A tyrosine in a loop of nicotinamidase from Bacteroidota is the landmark of the site examined here. Side chains from several parts of a 66-residue minibinder gather around its ring, while one binder helix lies against a neighbouring, largely nonpolar patch.

Target sequence: MNILIIVDFQIDFCQKKGALYVDGAGKALRQILKLLNSRTVDKVFFTVDWHPVDHCSFTENGGHWPMHCVQYSTGASIPDVLIGTCQKNRIPFEVIRKGADPKTEAYSAFAHLEDKGNYVTLTSDRAKFHFYKRDTLIVCGLAGDYCVYESVKDLSVFLRPAVFGKGIAYIADQTKLGNLMQEKGLEEVK

Starting binder: MSLADKLKSFTMMAILTDKERKIVLERAKNPKISEEAIKKEKEKKKKMGIEFNDLPVIIVLLLEQQ

Folding the sequences together gives this model.
């Protein structure tokens, strides 16, 4: 199966009025929608920041980021068009929440993968998810130098993720993810 | 269109757990939430610098309903 992981594609990151807008997110969204409509994706996993108001990542609480992706806020939402495009193409999807513990920074949803041989498991607050080593695993989303970078790094411990570069936007450093891919021997999907 | 119907098509429902979704949809059939409670909760969040639309506030209040 072809599995697409869409990292943190949320209103706060992808709309100009969002709390932590990532430049280029609109172009990345169009490319992700094109991929979803190409009839090559069999399943989607969304990861989402889902922060309480007292989350340690916020500058008000000693962190480095403006308040963003607060639980139930408009900014934490996945754009309707992403969900709708999955539904239109009959692509099943799951959502993996991260960053709900106020004391833990969680750039990646995949820090605690468990290797089971033919597959890898991830236990989240929503379910236990399985990632099969025989499947093609493709990663994209926001941002290439933070949550996408850390997600690829964590997934690569037991899996071989490919990267859909056109579906990624960056906050500051556009080289960091490419360097990780070269180090780990990971492929880019065109 | 009923509140339950509006919530079923609301994309944030996909972020909730199965348990949360079941609770929200069941309580939406007979909500004990006033428009005053919605307005009060929205103003509380706005003072914290966080934008909430009506449906997300309703979800929060339904989850908190006893």
């Amino acid at each position: 199966m072809n599995i697409l992981i869409i990292v943190d594609f949320q209103i706060d990151f992808c709309q100009k009025k969002g709390a932590l807008y990532v430049d280029g997110a609109g172009k990345a969204l169009r490319q992700i929608l094109k991929l979803l409509n190409s009839r090559t994706v069999d399943k989607v996993f969304f990861t989402v920041d889902w922060h309480p108001v007292d989350h340690c990542s916020f500058t008000e609480n000693g962190g480095h980021w403006p308040m963003h992706c607060v639980q139930y806020s408009t900014g934490a939402s996945i754009p309707d068009v992403l969900i709708g495009t999955c539904q239109k193409n009959r692509i099943p999807f799951e959502v993996i929440r991260k960053g709900a513990d106020p004391k833990t920074e969680a750039y990646s949803a995949f820090a605690h993968l468990e290797d089971k041989g033919n597959y890898v498991t991830l236990t989240s607050d929503r379910a236990k998810f399985h990632f099969y080593k025989r499947d093609t695993l493709i990663v994209c989303g926001l941002a290439g130098d933070y949550c996408v970078y850390e997600s690829v790094k964590d997934l690569s411990v037991f899996l071989r993720p490919a990267v859909f570069g056109k579906g990624i936007a960056y906050i500051a450093d556009q080289t960091k993810l490419g360097n990780l891919m070269q180090e780990k021997g990971l492929e880019e999907v065109k | 269109m009923s509140l339950a119907d509006k919530l079923k098509s609301f994309t944030m429902m996909a972020i909730l757990t199965d348990k949360e979704r079941k609770i929200v949809l069941e309580r939406a059939k007979n909500p004990k939430i006033s428009e005053e409670a919605i307005k009060k909760e929205k103003e509380k969040k706005k003072k914290m610098g966080i934008e909430f639309n009506d449906l997300p506030v309703i979800i929060v209040l339904l989850l908190e309903q006893q």

Structures and outcomes alike are computed, and no assay stands behind either. The tyrosine is the target's Tyr72, and the patch includes its Trp50, Ile78 and Val95, bordered by Arg97 and Arg126. Each variant is made from the working design, the best so far, and replaces it only by improving on it.

## Variant 1: p.Ile15Gly

The binder's Ile15, in helix 2, rests against the target's Trp50, Ile78, Val95 and Arg97, and its backbone hydrogen-bonds to Arg97 and Arg126. When p.Ile15Gly is examined for binding, the prediction is a large loss relative to the working design. No reliable bound arrangement emerges. Glycine probably leaves the patch uncovered, and its flexibility may also loosen the helix.

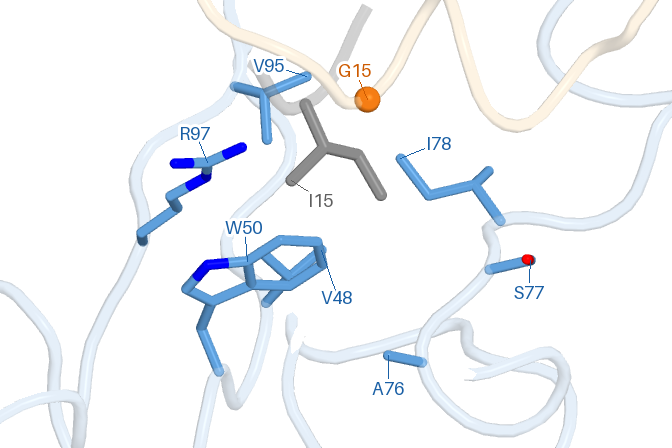
The p.Ile15Gly swap beside target Trp50, Ile78, Val95 and Arg97, with the old side chain gray, the new one orange and target residues blue. In every panel, a dashed line is a polar contact in that particular model; the text goes by what most predictions agree on, which may be fewer bonds.

## Variant 2: p.Ile50Val

Ile50, in a binder loop, touches the target's Met67 and Val70. Following p.Ile50Val, the binder is predicted to bind about as strongly as before. Valine reaches both partners, so isoleucine's extra carbon appears dispensable.

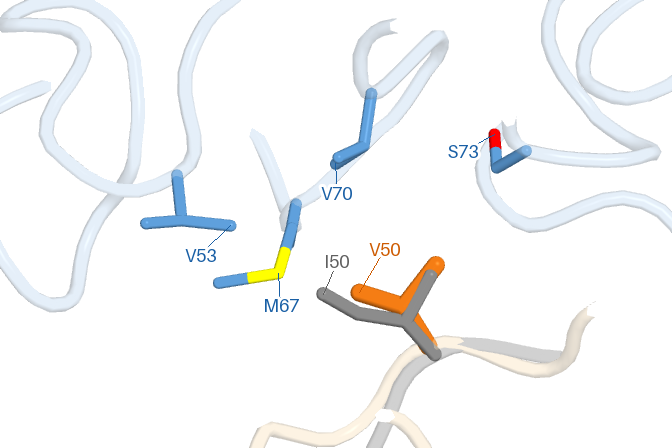
The p.Ile50Val swap with target Val53, Met67, Val70 and Ser73.

## Variant 3: p.Leu63Gln

Leu63, in binder helix 5, leans on the target's Tyr72. The p.Leu63Gln variant's predicted affinity decreases. Glutamine holds no lasting contact, and gains elsewhere, including a hydrogen bond from binder Thr11 to the backbone of target Ile78, do not compensate. A polar amide is probably a poorer partner for the ring than leucine's hydrocarbon.

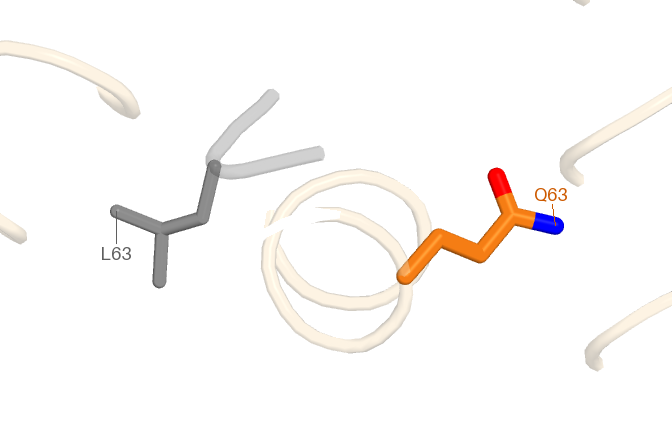
The p.Leu63Gln swap, with the old binder laid onto the new pose and no target residue near enough to draw.

## Variant 4: p.Ile15Val + p.Leu16Lys + p.Glu20Tyr

Binder Ile15 covers the nonpolar patch, Leu16 in the following loop touches target Tyr72 and hydrogen-bonds to Arg126 through its backbone, and Glu20 in helix 3 forms a salt bridge with target Arg97. Modelled binding for this variant shows a large loss against the working design. The binder cannot be placed with confidence. Removing an acid and adding a lysine near the target's arginines may be unfavourable, but the swaps cannot be judged separately.

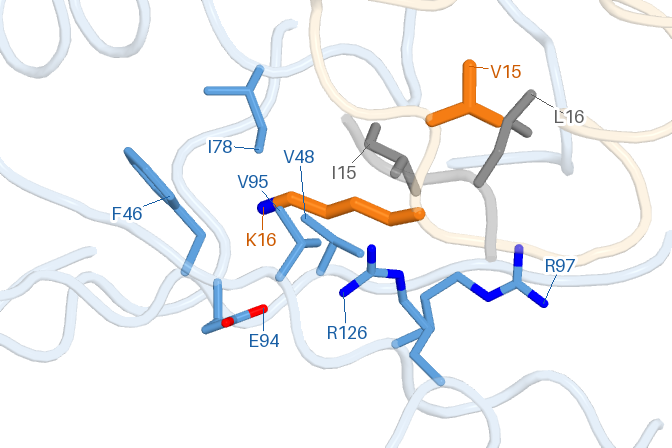
The p.Ile15Val + p.Leu16Lys swaps, laid onto the earlier design's pose, near target Ile78, Val95, Arg97 and Arg126.

## Variant 5: p.Ser9Arg

Ser9, in binder helix 1, has no persistent partner on the target. After p.Ser9Arg, predicted binding is about as strong as before. Arginine finds no partner either, which suggests that this position lies outside the interface.

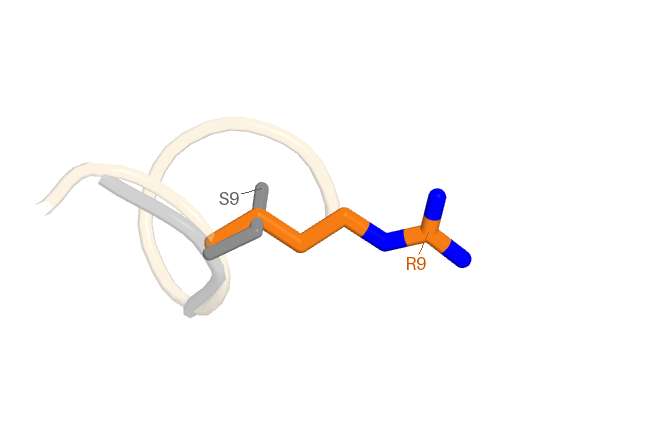
The p.Ser9Arg swap, with no target residue near enough to draw.

## Variant 6: p.Leu63Phe

The binder's Leu63 sits against the target's Tyr72. With p.Leu63Phe, computed affinity falls sharply. Phenylalanine still touches the tyrosine, but binder Val60 loses it, and binder Glu51 loses its backbone hydrogen bonds to target Thr74. The larger ring seems to displace its neighbours, so shape probably matters here as well as nonpolar character.

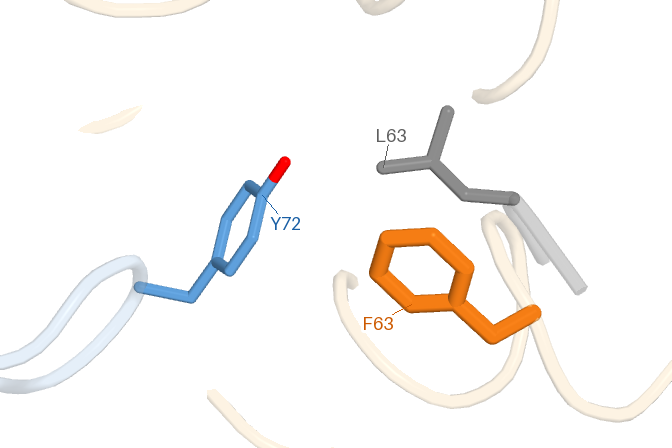
The p.Leu63Phe swap at target Tyr72, with the old binder laid onto the new pose.

## Variant 7: p.Ser9Arg + p.Ala14Leu + p.Ile50Val

Binder Ser9 is free of the target, Ala14 in helix 2 touches target Phe93, and Ile50 meets target Met67 and Val70. For this combination, the predicted result is a gain in binding, and all three swaps enter the working design. Leu14 reaches both Ile83 and Phe93 of the target, and its backbone hydrogen-bonds to Arg126, while Arg9 and Val50 behave much like their predecessors. Fuller nonpolar packing at position 14 is a plausible explanation, since the other swaps are neutral singly, but p.Ala14Leu is never tested alone and the credit stays with the set.

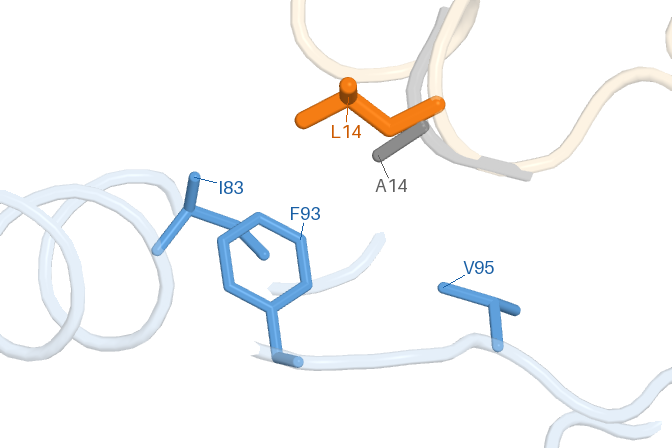
The p.Ala14Leu swap with target Ile83, Phe93 and Val95.

## Variant 8: p.Thr11Ser + p.Glu20His + p.Met48Ile

Thr11, in binder helix 2, hydrogen-bonds to target Asp80 and lies against it and Ile83. Binder Glu20 now hydrogen-bonds to target Tyr72 besides pairing with Arg97, and Met48 in helix 4 touches target Val53. Following these swaps, the binder is expected to bind far more weakly. The prediction settles on no dependable complex. Histidine lacks the charge for the salt bridge and serine lacks threonine's methyl group, but any of the three swaps could be responsible.

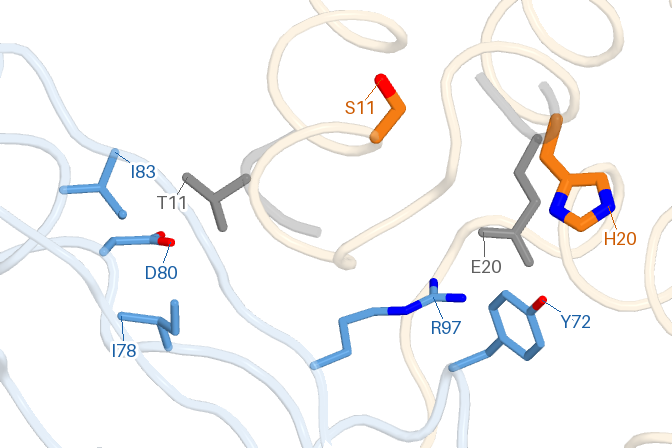
The p.Thr11Ser + p.Glu20His swaps, laid onto the earlier design's pose, near target Tyr72, Asp80, Ile83 and Arg97.

## Variant 9: p.Leu62Phe

Leu62, in binder helix 5, makes no regular contact with the target. The p.Leu62Phe variant's modelled affinity is essentially maintained. Phenylalanine also stays clear of the target, which probably explains why a ring is tolerated here though not at position 63.

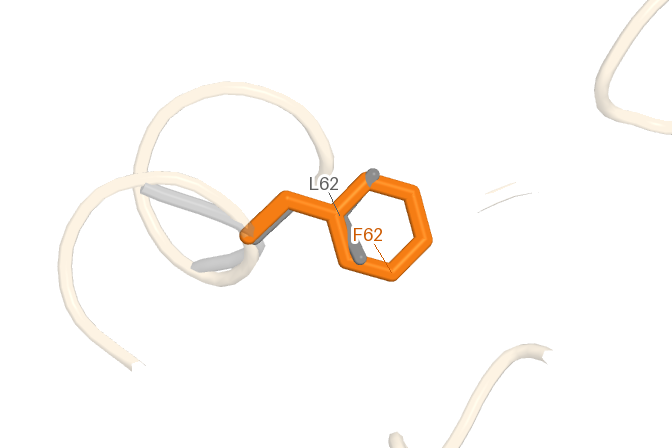
The p.Leu62Phe swap, with no target residue within drawing range.

## Variant 10: p.Leu63Asp

Binder Leu63 is among the side chains surrounding target Tyr72. For p.Leu63Asp, the binding prediction is a large loss relative to the working design. Aspartate does not engage the target, and binder Val60 also slips off the tyrosine. A short, charged side chain is costly to withdraw from water and presumably cannot replace leucine's packing.

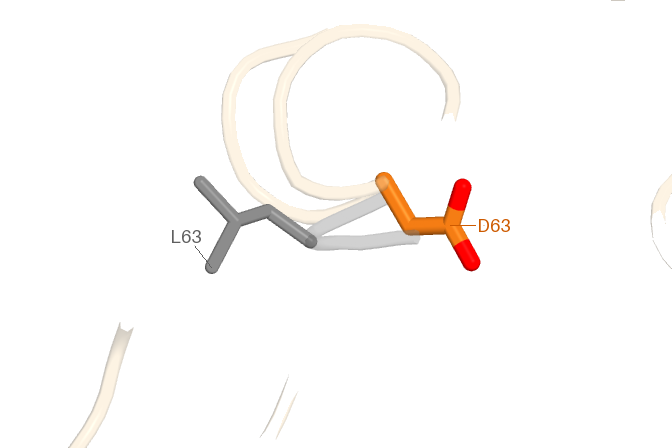
The p.Leu63Asp swap, with the old binder laid onto the new pose and no target residue close enough to show.

## Variant 11: p.Ile15Thr

The binder's Ile15 spans the target's Trp50, Ile78, Val95 and Arg97. After p.Ile15Thr, the binder is predicted to bind about as strongly as before, so isoleucine stays. Threonine gives up Ile78, and binder Leu14 loses target Ile83, but the residue's other packing and its backbone hydrogen bonds survive. A smaller branched side chain apparently covers enough of the patch, which makes the similarly shaped valine an unlikely sole cause of the loss in variant 4.

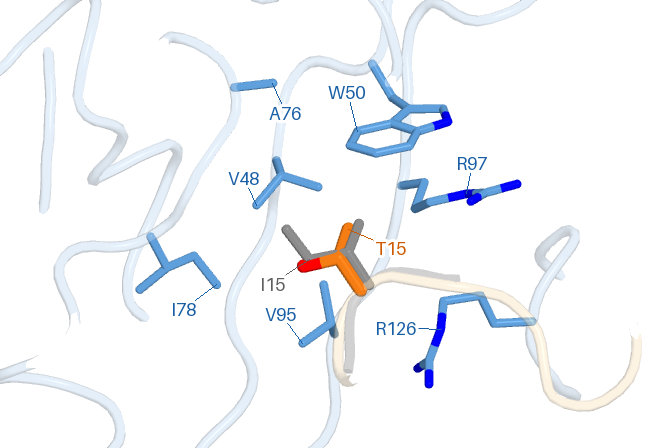
The p.Ile15Thr swap among target Trp50, Ile78, Val95, Arg97 and Arg126.

## Variant 12: p.Phe52Leu

Phe52, in a binder loop, lies against the target's Tyr72 and Ser73. The p.Phe52Leu variant's predicted affinity increases, and it becomes the working design. Leucine keeps both partners. Binder Asp18 gains a salt bridge with target Arg126 and binder Asn53 a hydrogen bond to target Thr74, while Ile15 loses its contacts with target Ile78 and Arg126. The smaller side chain may let the loop settle better, though these mixed changes offer no clear explanation.

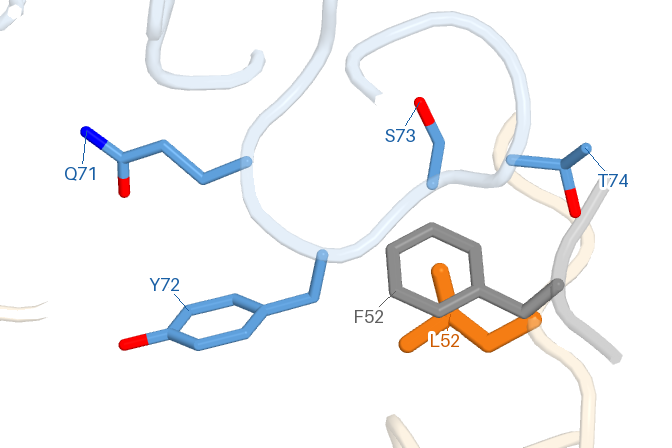
The p.Phe52Leu swap with target Gln71, Tyr72, Ser73 and Thr74.

## Variant 13: p.Leu16Ile + p.Glu20Ala + p.Arg21His

Binder Leu16 hydrogen-bonds through its backbone to target Arg126, Glu20 pairs with target Arg97, and Arg21 in helix 3 sits near the like charge of Arg126. Computed binding for this variant falls far below that of the working design. No trustworthy placement is found, so any relief of charge repulsion is evidently insufficient. As in variants 4 and 8, the loss accompanies removal of Glu20, which implicates its salt bridge without isolating it.

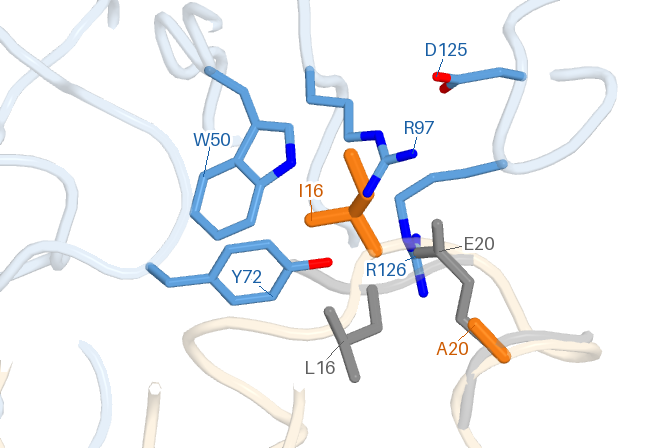
The p.Leu16Ile + p.Glu20Ala swaps, laid onto the earlier design's pose, near target Trp50, Tyr72, Arg97 and Arg126.

## Variant 14: p.Leu14Phe

The binder's Leu14 contacts the target's Ile83 and Phe93. Following p.Leu14Phe, expected binding is much the same as before, and leucine is retained. Phenylalanine meets the same partners, suggesting that this spot has room for a ring but gains little from one.

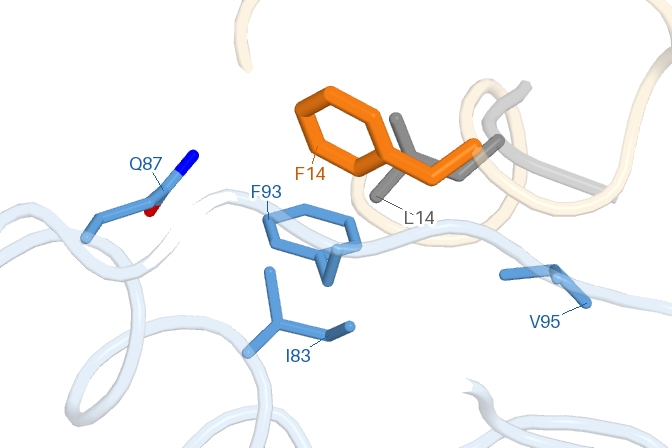
The p.Leu14Phe swap with target Ile83, Gln87, Phe93 and Val95.

## Variant 15: p.Pro56Gln

Pro56, in binder helix 5, touches the target's Tyr72. With p.Pro56Gln, modelled affinity rises, and the swap joins the working design. Glutamine lies along target Tyr72, Ser73 and Thr74, hydrogen-bonding to the backbone and side chain of Thr74 and to Ser77. Binder Ile15 recovers its lost contacts, while the recent Asp18 and Asn53 interactions disappear. The amide probably suits this hydroxyl-rich stretch because it both donates and accepts hydrogen bonds, which proline's side chain cannot do.

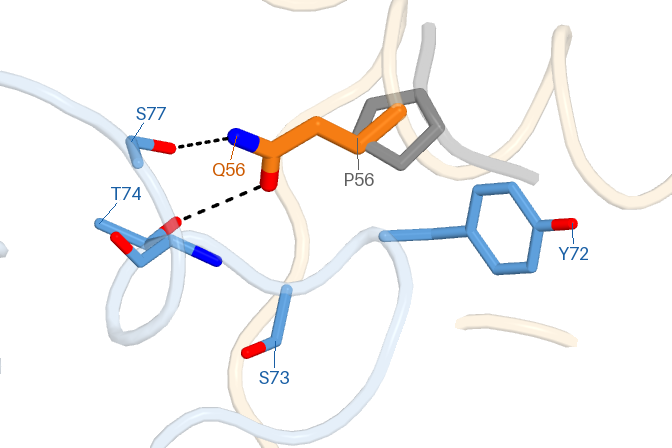
The p.Pro56Gln swap with target Tyr72, Ser73, Thr74 and Ser77.

## Variant 16: p.Lys8Tyr + p.Ile15Gly + p.Val57Ala

Binder Lys8 in helix 1 and Val57 in helix 5 have no consistent target partners, while Ile15 sits on the nonpolar patch. The predicted result for this variant is a large loss of binding relative to the working design. Tyr8 only grazes target Gln87, Ala57 stays unengaged, and Gly15 keeps just a backbone hydrogen bond to target Arg97. The binder shifts, so that its Arg9 reaches target Asp80 and Gln87 while its Thr11 and Met12 lose their usual holds. Variant 1 makes glycine the natural suspect.

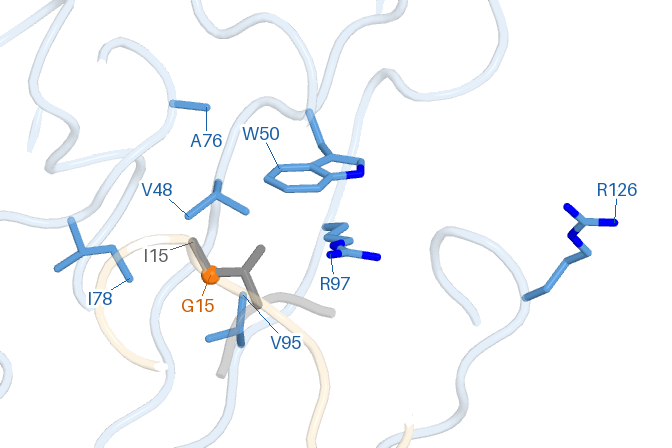
The p.Ile15Gly swap of the three-swap variant, with target Trp50, Ile78, Val95, Arg97 and Arg126.

## Variant 17: p.Ile15Gly

Here the only swap is at binder Ile15, which packs against target Trp50, Ile78, Val95 and Arg97. Following p.Ile15Gly, the binder is predicted to bind far more weakly. Glycine merely brushes the patch, and the binder shifts with the same changes at Arg9, Thr11 and Met12 as in variant 16. This swap is therefore sufficient for such a loss, probably because the side chain at position 15 holds helix 2 in place.

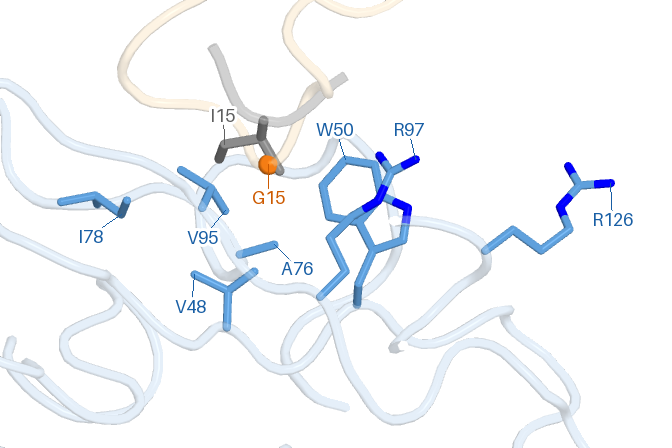
The single p.Ile15Gly swap with target Trp50, Ile78, Val95, Arg97 and Arg126.

## What the target asks of a binder

The best design is variant 15, carrying p.Ser9Arg + p.Ala14Leu + p.Ile50Val + p.Phe52Leu + p.Pro56Gln. Its interface is modelled with confidence, and it is predicted to bind far better than the starting binder.

Final binder: MSLADKLKRFTMMLILTDKERKIVLERAKNPKISEEAIKKEKEKKKKMGVELNDLQVIIVLLLEQQ

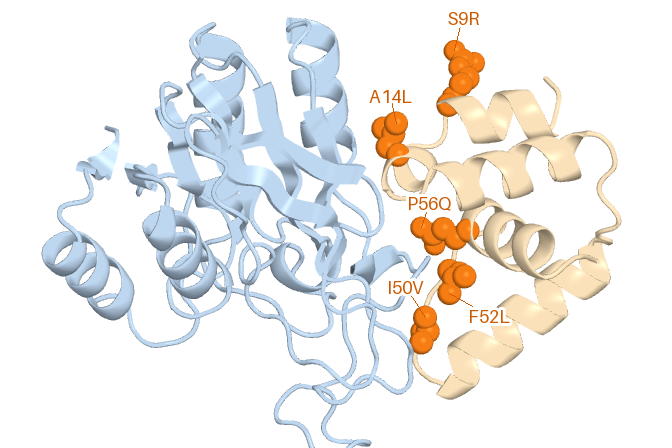
The final complex, with the target pale blue, the binder pale orange and side chains that differ from the start as orange spheres.

The predictions favour a binder that both covers the nonpolar patch and encloses the target's Tyr72. On the patch, binder position 15 needs a side chain, with the branched isoleucine and threonine both serving, and position 14 accepts leucine or phenylalanine against target Phe93. Around the tyrosine, leucine is preferred at binder positions 52 and 63, alongside Met12, Leu16, Ile59 and Val60.

Among polar contacts, the predictions favour glutamine at binder position 56, facing target Thr74 and Ser77. Binder Glu20 opposite target Arg97 and binder Thr11 opposite target Asp80 appear worth keeping, although neither is tested alone. Positions 9 and 62 tolerate the larger residues tried, and position 50 takes valine or isoleucine. The clearest things to avoid are glycine at position 15 and a polar, charged or bulky aromatic replacement for Leu63.